The target is a GLPGLI family protein from Chryseobacterium, possibly a single domain of it. Its site consists of strands carrying basic and hydrophobic side chains, together with nearby loops.

Target sequence: MKNFTLIPVLILNSFLYSQQKIEIRIKRIIEFEKSYVFKFKNLKTRKVDYFFSYKKDTCDSGAKICKGKKYVIVMSEFTIPHQNDGNTYLMQIDDFTLPSDYKLYYSDNVKGLYVCK

Starting antibody Fv: VH: EVQLLESGGGLVQPGGSLRLSCAASGFDFDDYLMSWVRQAPGKGLEWVSSIKDSRGTTYYADSVKGRFTISRDNSKNTLYLQMNSLRAEDTAVYYCARDPYYDVDDSSSGGVWGQGTTVTVSS VL: QAVLTQPASLSASPGASASLTCTLRSGINVGNYYIYWYQQKPGSPPQYLLRYYSDSSKQQGSGVPSRFSGSKDASANAGILLISGLQSEDEADYYCMITQISRLVFGGGTKLTVL

Predicted complex (target, then binder):
């Protein structure tokens, strides 16, 4: 089983065209070495998925993300490019491995534990 | 305070059935993967089964596949283990455990286990 | 082949240090895992001690004395639990654990005797 580690600098036009405005409730905030992983419920679809932020990034001002609170976040689904080599790939952020039946999202305006203004 | 309390253990003959329960309190039960871990007399810890929070996907050790069924009722904050076709080697203390990830502002991370309930399978 | 291997027993004197190892099988790398450590005394459930990924990513369990610490030996592919200043109450069974996608994987445990 092979891991695919996310690189902070990704140039993908798909992020610009795949952004979604999602109303969410925060279920968990899980701390890793260099990142936070947020478990959330989509309030319209009721699906539970994940997004992440890097600890080193900061806002000038913003709203703190707290467990149980609601936010409207603009984010894009983040995917591993499919490889036709017969191997199974796992998405990994620090030592968090995304379970196969969950999606991972990324947002430009979430830094550390904050939704930036 | 975060607590897990198992019940439903007892003495049962080989081939019998037993249902274990684990009552959870002090946390948002439906957000956590839950597991059963057992320990036979004089032996080590053995993972038995896990169940995901919102999607209900279940995982089983090879030694119990087809005989045991893990389930949860999030409205009652309760985890279950239905054990069928019991064998002597299923004799153990059964523990309920919450997933070990470290949550921000959760001092209980990594350490949430129940007290255990004893299952004895004997002729 | 067991995923995690621990020596069955270890003895050490009061006041000394004990180094308990948890070796991962070939094919998986200790650098990719939090190594969880649990203490168990007879008749009691396991008690969480600590987890260790790196010096910048580790957590001590609530109320666990600082004389318990975690580390890794990359050349041995092993996690390490160090108990310094051994006390008689440290006599117990010690288990390591890793997670593998919705599974908990335990070592066989080490019985620590304090003589």

Binder residues are marked heavy or light and numbered sequentially along each chain. Nothing was measured experimentally; all structures and binding effects are computational predictions.

## Candidate 1: light Y34R

Light Tyr34, in CDR-L1, rested against target Phe32 and Asp95. Substituting arginine was predicted to weaken binding greatly, so the starting design stayed. The variant could not be placed reliably on the target, but an aromatic ring probably suited Phe32 better than a flexible, charged chain.

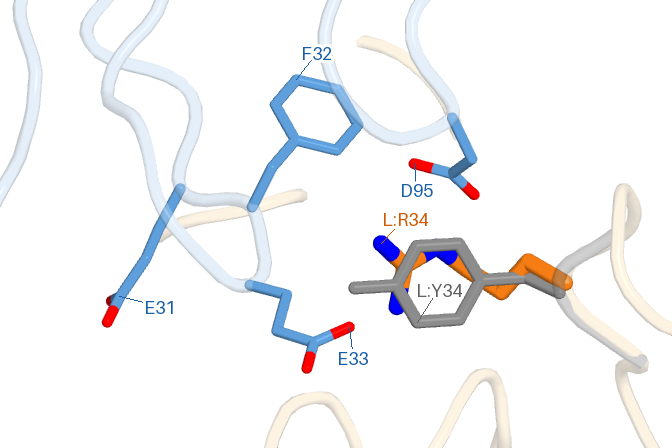
Light Y34R laid onto the earlier pose, with the old side chain gray, the new one orange, and target Glu31, Phe32, Glu33 and Asp95 blue. Here and below, any dashes link polar atoms that lie close in one sampled model; only those that persist from model to model count as bonds in the text.

## Candidate 2: heavy D99Q

Heavy Asp99, in CDR-H3, formed a salt bridge with target Arg28. The calculation strongly disfavored glutamine and gave no dependable complex. A neutral amide can hydrogen-bond but cannot balance arginine's charge, which likely explained the result.

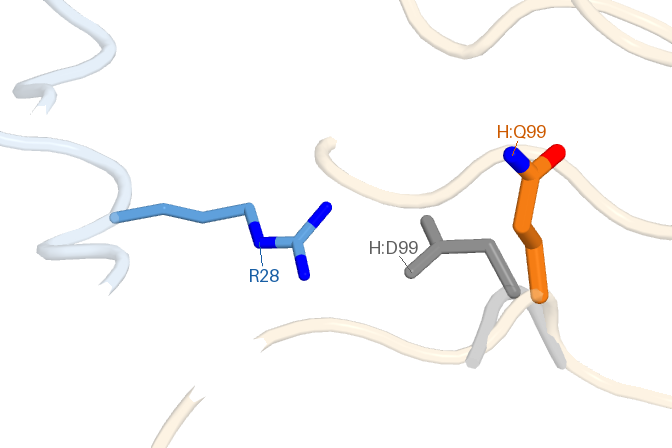
Heavy D99Q laid onto the earlier pose, beside target Arg28.

## Candidate 3: heavy D31S and D99Q

Here heavy D99Q, at the bridge to target Arg28, was paired with heavy D31S in CDR-H1. Heavy Asp31 had touched target Lys27 and Arg28, with a salt bridge to the former and a backbone hydrogen bond to target Lys39. The pair came out far behind in the prediction, without a reliable pose. Since D99Q did that alone, the effect of serine remained unknown.

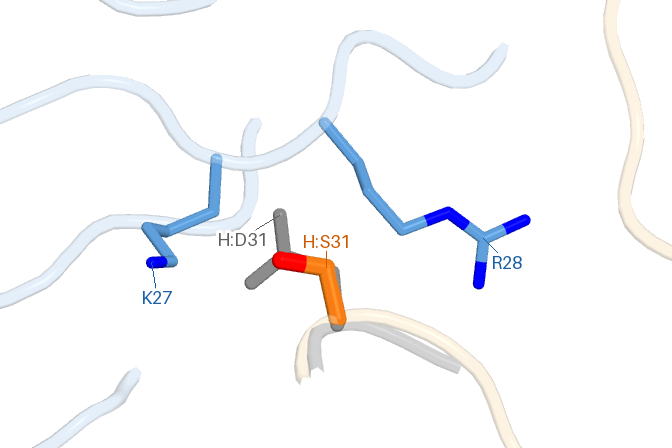
Heavy D31S laid onto the earlier pose, near target Lys27 and Arg28.

## Candidate 4: heavy D103T

Heavy Asp103 gave CDR-H3 a second salt bridge to target Arg28. Threonine was predicted to be severely damaging, and the binding geometry became uncertain. The arginine apparently needed both carboxylates, and a short, neutral side chain could not stand in for one.

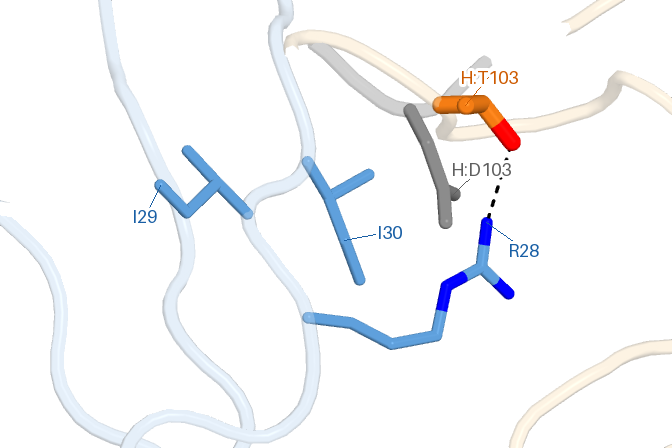
Heavy D103T with target Arg28, Ile29 and Ile30.

## Candidate 5: heavy R55G

Heavy Arg55, in CDR-H2, bridged to target Asp49, hydrogen-bonded to the backbone of target Val48 and Asp101, and lay against Asp101 and Tyr102. It also sat near the like charge of target Lys47. Glycine was predicted to strengthen binding, giving a new best design so far.

Heavy Gly55 made no lasting target contact, and heavy Lys52 lost its bridge to target Asp101. However, heavy Asp31 gained a salt bridge to target Lys39 and a backbone hydrogen bond to target Arg28. Relief of repulsion, or a more adaptable loop, may have outweighed the lost contacts.

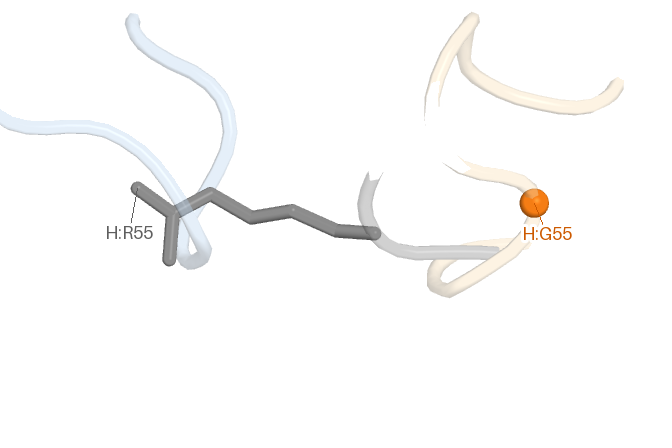
Heavy R55G, with the old binder laid onto the new pose.

## Candidate 6: heavy D99R

With R55G carried forward, arginine replaced heavy Asp99, the partner of target Arg28. The modelled interface deteriorated sharply, leaving no trustworthy pose. Reversing the charge presumably turned attraction into repulsion, reinforcing the case for an acid here.

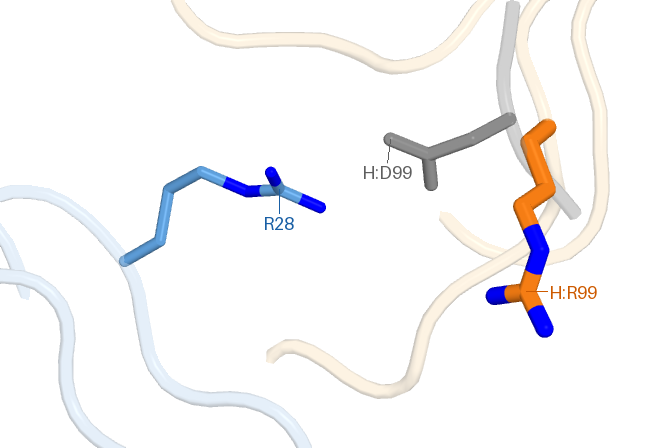
Heavy D99R beside target Arg28.

## Candidate 7: heavy D31Y

In the best design so far, heavy Asp31 formed salt bridges with target Lys27 and Lys39 and a backbone hydrogen bond to target Arg28. Tyrosine was heavily disfavored by the calculation. No convincing complex emerged, so the cause was unclear, though a broad, rigid ring may have fitted poorly between the lysines.

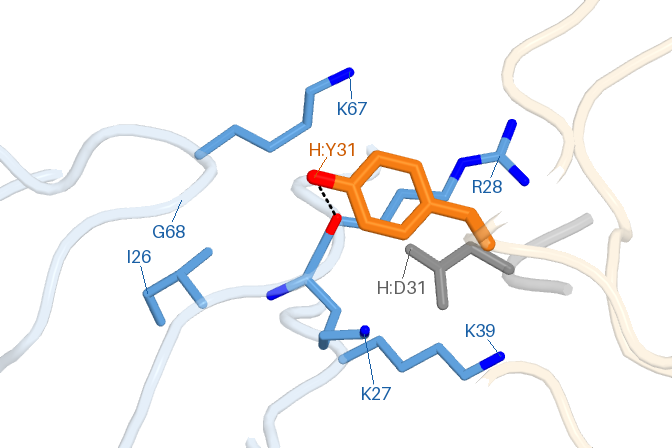
Heavy D31Y among target Lys27, Arg28, Lys39 and Lys67.

## Candidate 8: light I101N and S102N

Two CDR-L3 residues became asparagine. Light Ile101 had only grazed target Leu90 and Thr97, while light Ser102 had no consistent partner. The pair came out ahead in the prediction and joined R55G in the best design so far.

Light Asn101 hydrogen-bonded to target Asn3 and touched Leu90, and light Asn102 met target Pro99. Elsewhere, heavy Asp28 regained a salt bridge with target Lys67. Polar amides may have suited this loosely packed spot, but neither substitution could be credited separately.

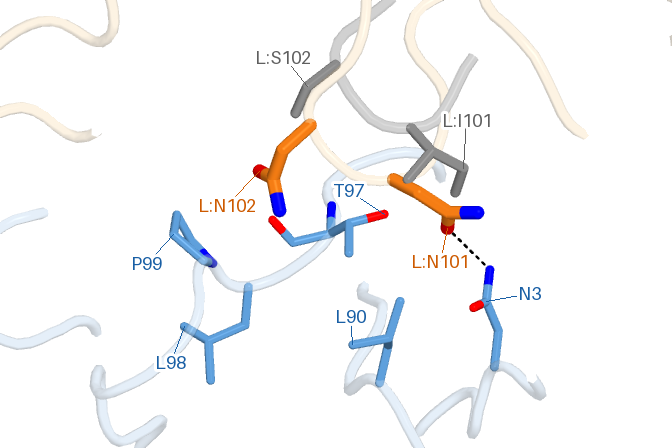
Light I101N and S102N with target Asn3, Leu90, Thr97 and Pro99.

## Candidate 9: heavy K52S

Heavy Lys52, in CDR-H2, now hydrogen-bonded to the backbone of target Ser100 and leaned on target Tyr102. Serine was predicted to be advantageous and was carried forward too.

Heavy Ser52 sat against target Pro99. Heavy Asp31 recovered a bridge to target Lys39 that had lapsed in candidate 8, while light Asn101 left target Leu90. A small side chain probably let CDR-H2 settle more comfortably against the target loop.

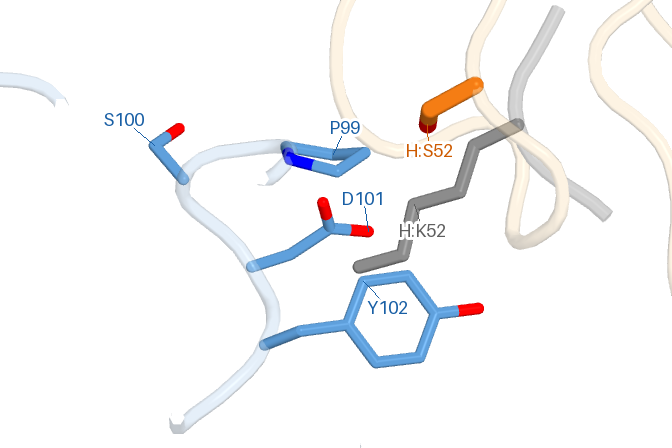
Heavy K52S beside target Pro99, Ser100, Asp101 and Tyr102.

## Candidate 10: heavy D53E

Heavy Asp53, also in CDR-H2, bridged to target Lys39 and hydrogen-bonded to target Tyr50 and Tyr102. Glutamate left predicted binding about the same and was not adopted.

Heavy Glu53 kept the bonds to target Lys39 and Tyr50, and still touched Tyr102 without the hydrogen bond. There seemed to be room for an extra methylene when the carboxylate was preserved.

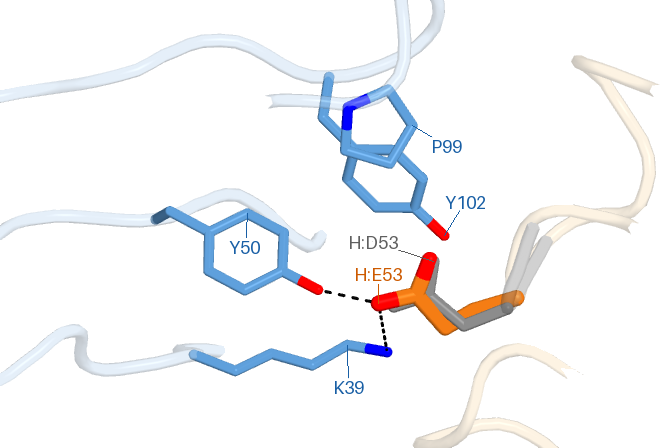
Heavy D53E with target Lys39, Tyr50, Pro99 and Tyr102.

## Candidate 11: heavy S52A

Alanine removed the hydroxyl from heavy Ser52, which lay against target Pro99. The calculation showed no real preference, so serine stayed. Heavy Ala52 made the same contact, suggesting that small size mattered more here than hydrogen bonding.

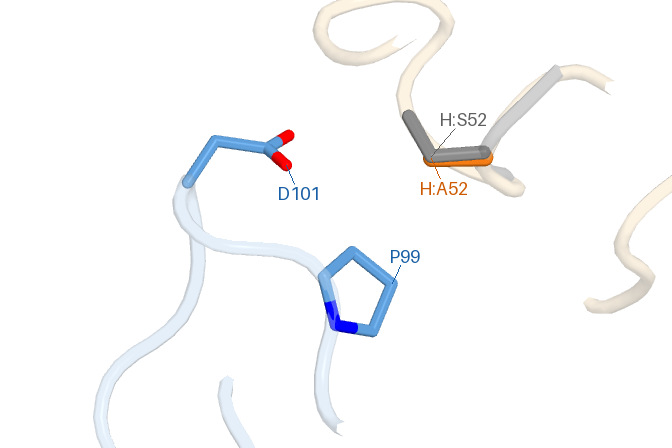
Heavy S52A near target Pro99 and Asp101.

## Candidate 12: heavy V104I

Heavy Val104, in CDR-H3, paired backbone to backbone with target Ile29 and nestled against Ile29 and Tyr36. Isoleucine was predicted to be tolerated without benefit, and valine was retained.

Heavy Ile104 preserved those interactions and also reached target Glu31 and Leu113, although the bridge from heavy Asp28 to target Lys67 disappeared. Both side chains are hydrophobic, beta-branched and suited to strand pairing, so valine probably already did what was needed.

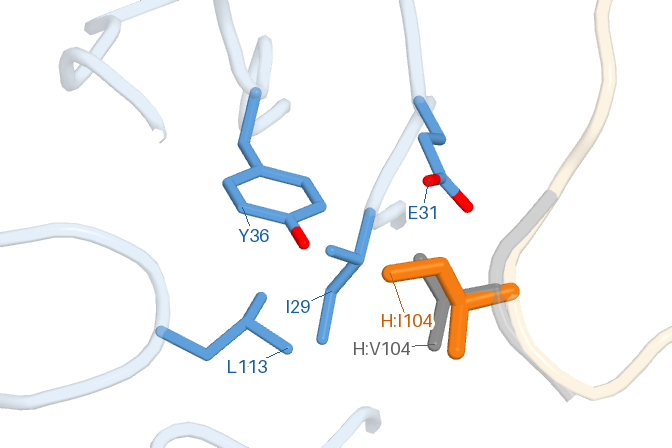
Heavy V104I with target Ile29, Glu31, Tyr36 and Leu113.

## Candidate 13: heavy D31R and L33I

In CDR-H1, arginine replaced heavy Asp31, which bridged target Lys27 and Lys39, and isoleucine replaced heavy Leu33, which brushed target Pro99. The pair came out roughly level in the prediction and was not kept.

Heavy Arg31 sat near the positive charges of target Lys27 and Lys67, but hydrogen-bonded to the Lys27 backbone and kept its own backbone bond to target Arg28. Heavy Ile33 remained a marginal contact, while light Asn101 gained hydrogen bonds to target Asn3 and Thr97. The new bonds may have offset the lost bridges, with flexible arginine fitting where tyrosine could not. At least alongside L33I, an acid at heavy position 31 was dispensable.

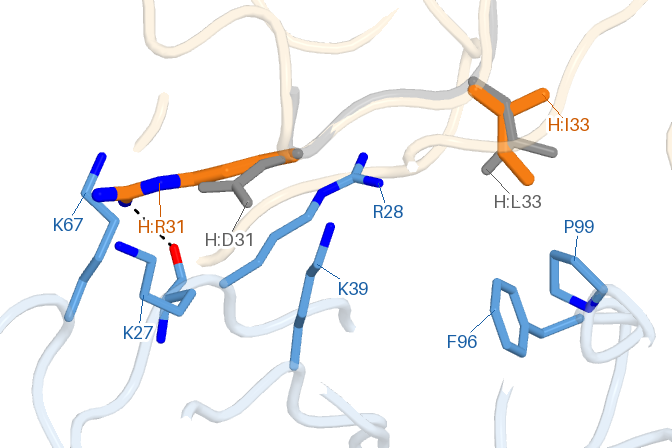
Heavy D31R and L33I with target Lys27, Arg28, Lys39, Lys67 and Pro99.

## Candidate 14: heavy D53F

Phenylalanine replaced heavy Asp53 amid its polar bonds to target Lys39, Tyr50 and Tyr102. This was predicted to weaken binding greatly. The ring touched all three residues and target Pro99, but supplied no salt bridge or hydrogen bond. Given that glutamate was tolerated, extra packing appeared to be a poor exchange for the carboxylate.

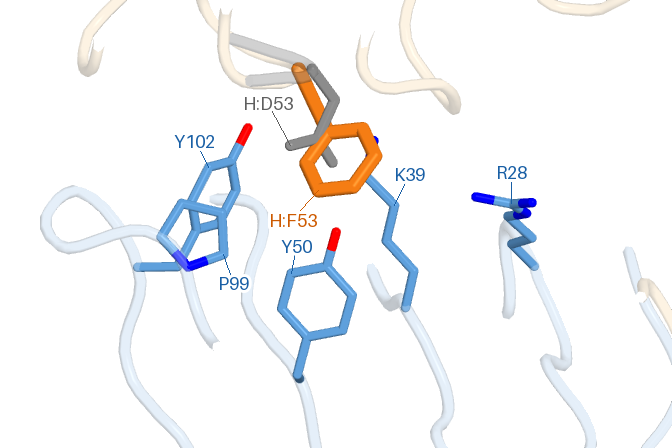
Heavy D53F among target Lys39, Tyr50, Pro99 and Tyr102.

## Candidate 15: heavy S54K and D103Y

Heavy Ser54, hydrogen-bonded from CDR-H2 to target Asp101 and Tyr102, became lysine, and heavy Asp103, bridged to target Arg28, became tyrosine. The modelled interface deteriorated, and both substitutions were dropped.

Heavy Lys54 bonded to the backbone of target Val48 and Asp101. Heavy Tyr103 lay against target Arg28 and Ile30, and that arginine picked up bridges to heavy Asp28 and Asp31. Losing the CDR-H3 acid was a plausible cause, as with D103T, but lysine's share could not be separated.

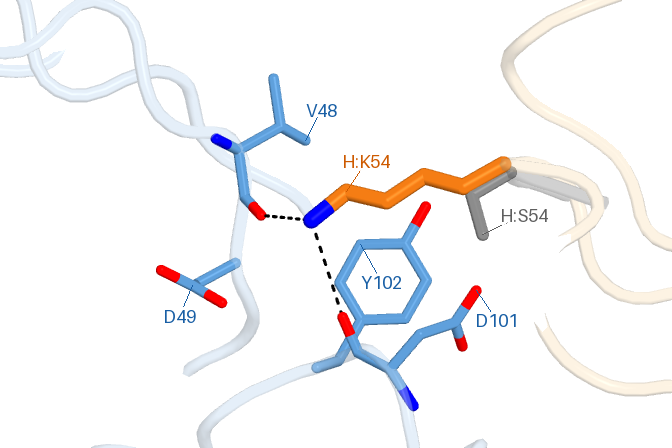
Heavy S54K with target Val48, Asp49, Asp101 and Tyr102.

## Candidate 16: light N101S

In the best design so far, light Asn101 rested on target Leu6. Serine made little difference to predicted binding, so asparagine remained. Light Ser101 only skimmed target Leu6 and Thr97, which suggested that the interface did not depend on this particular amide.

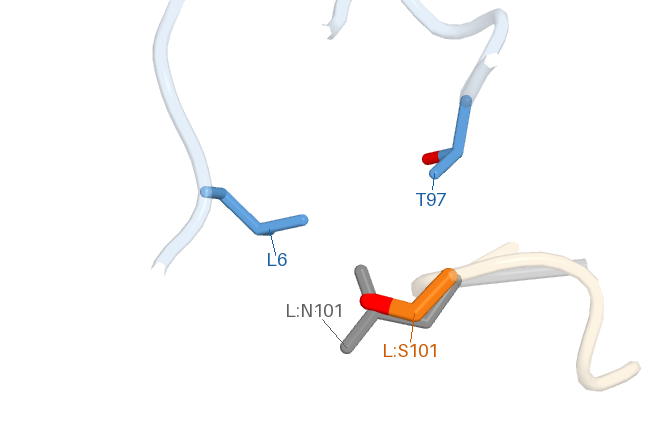
Light N101S near target Leu6 and Thr97.

## The final design and what the target wants

The best design overall was candidate 9, carrying heavy K52S and R55G with light I101N and S102N. It came out far ahead of the start in the prediction, with a confidently modelled interface.

Final sequence: VH: EVQLLESGGGLVQPGGSLRLSCAASGFDFDDYLMSWVRQAPGKGLEWVSSISDSGGTTYYADSVKGRFTISRDNSKNTLYLQMNSLRAEDTAVYYCARDPYYDVDDSSSGGVWGQGTTVTVSS VL: QAVLTQPASLSASPGASASLTCTLRSGINVGNYYIYWYQQKPGSPPQYLLRYYSDSSKQQGSGVPSRFSGSKDASANAGILLISGLQSEDEADYYCMITQNNRLVFGGGTKLTVL

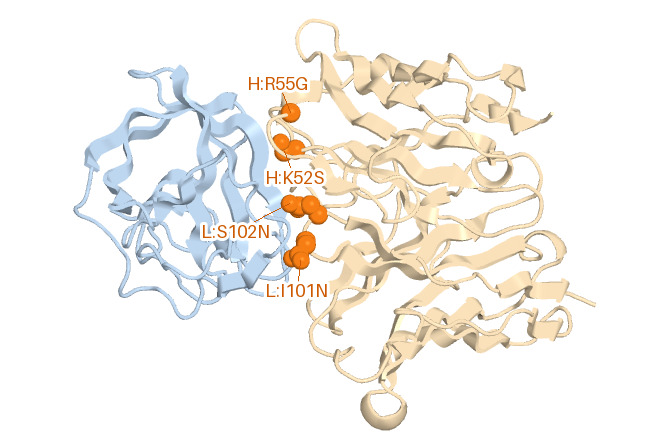
The final complex, with the target pale blue, the binder pale orange and side chains that differ from the start as orange spheres.

Above all, the predictions favored acids at heavy positions 99 and 103 around target Arg28, and aspartate or glutamate at heavy 53 facing target Lys39 and Tyr50. In the favored design, heavy Tyr102 and Val104 paired their backbones with target Glu31 and Ile29, respectively, and isoleucine served about as well at heavy 104. Heavy Tyr101, which was never varied, and light Tyr34 provided aromatic packing against target Phe32.

In CDR-H2 the calculations preferred small residues, namely serine or alanine at heavy 52 and glycine at heavy 55, over the long basic ones. In CDR-L3 they favored the asparagine pair at light 101 and 102, with serine tolerated at 101. They argued against removing or reversing the charge of the three key acids, and against tyrosine at heavy 31 or arginine at light 34.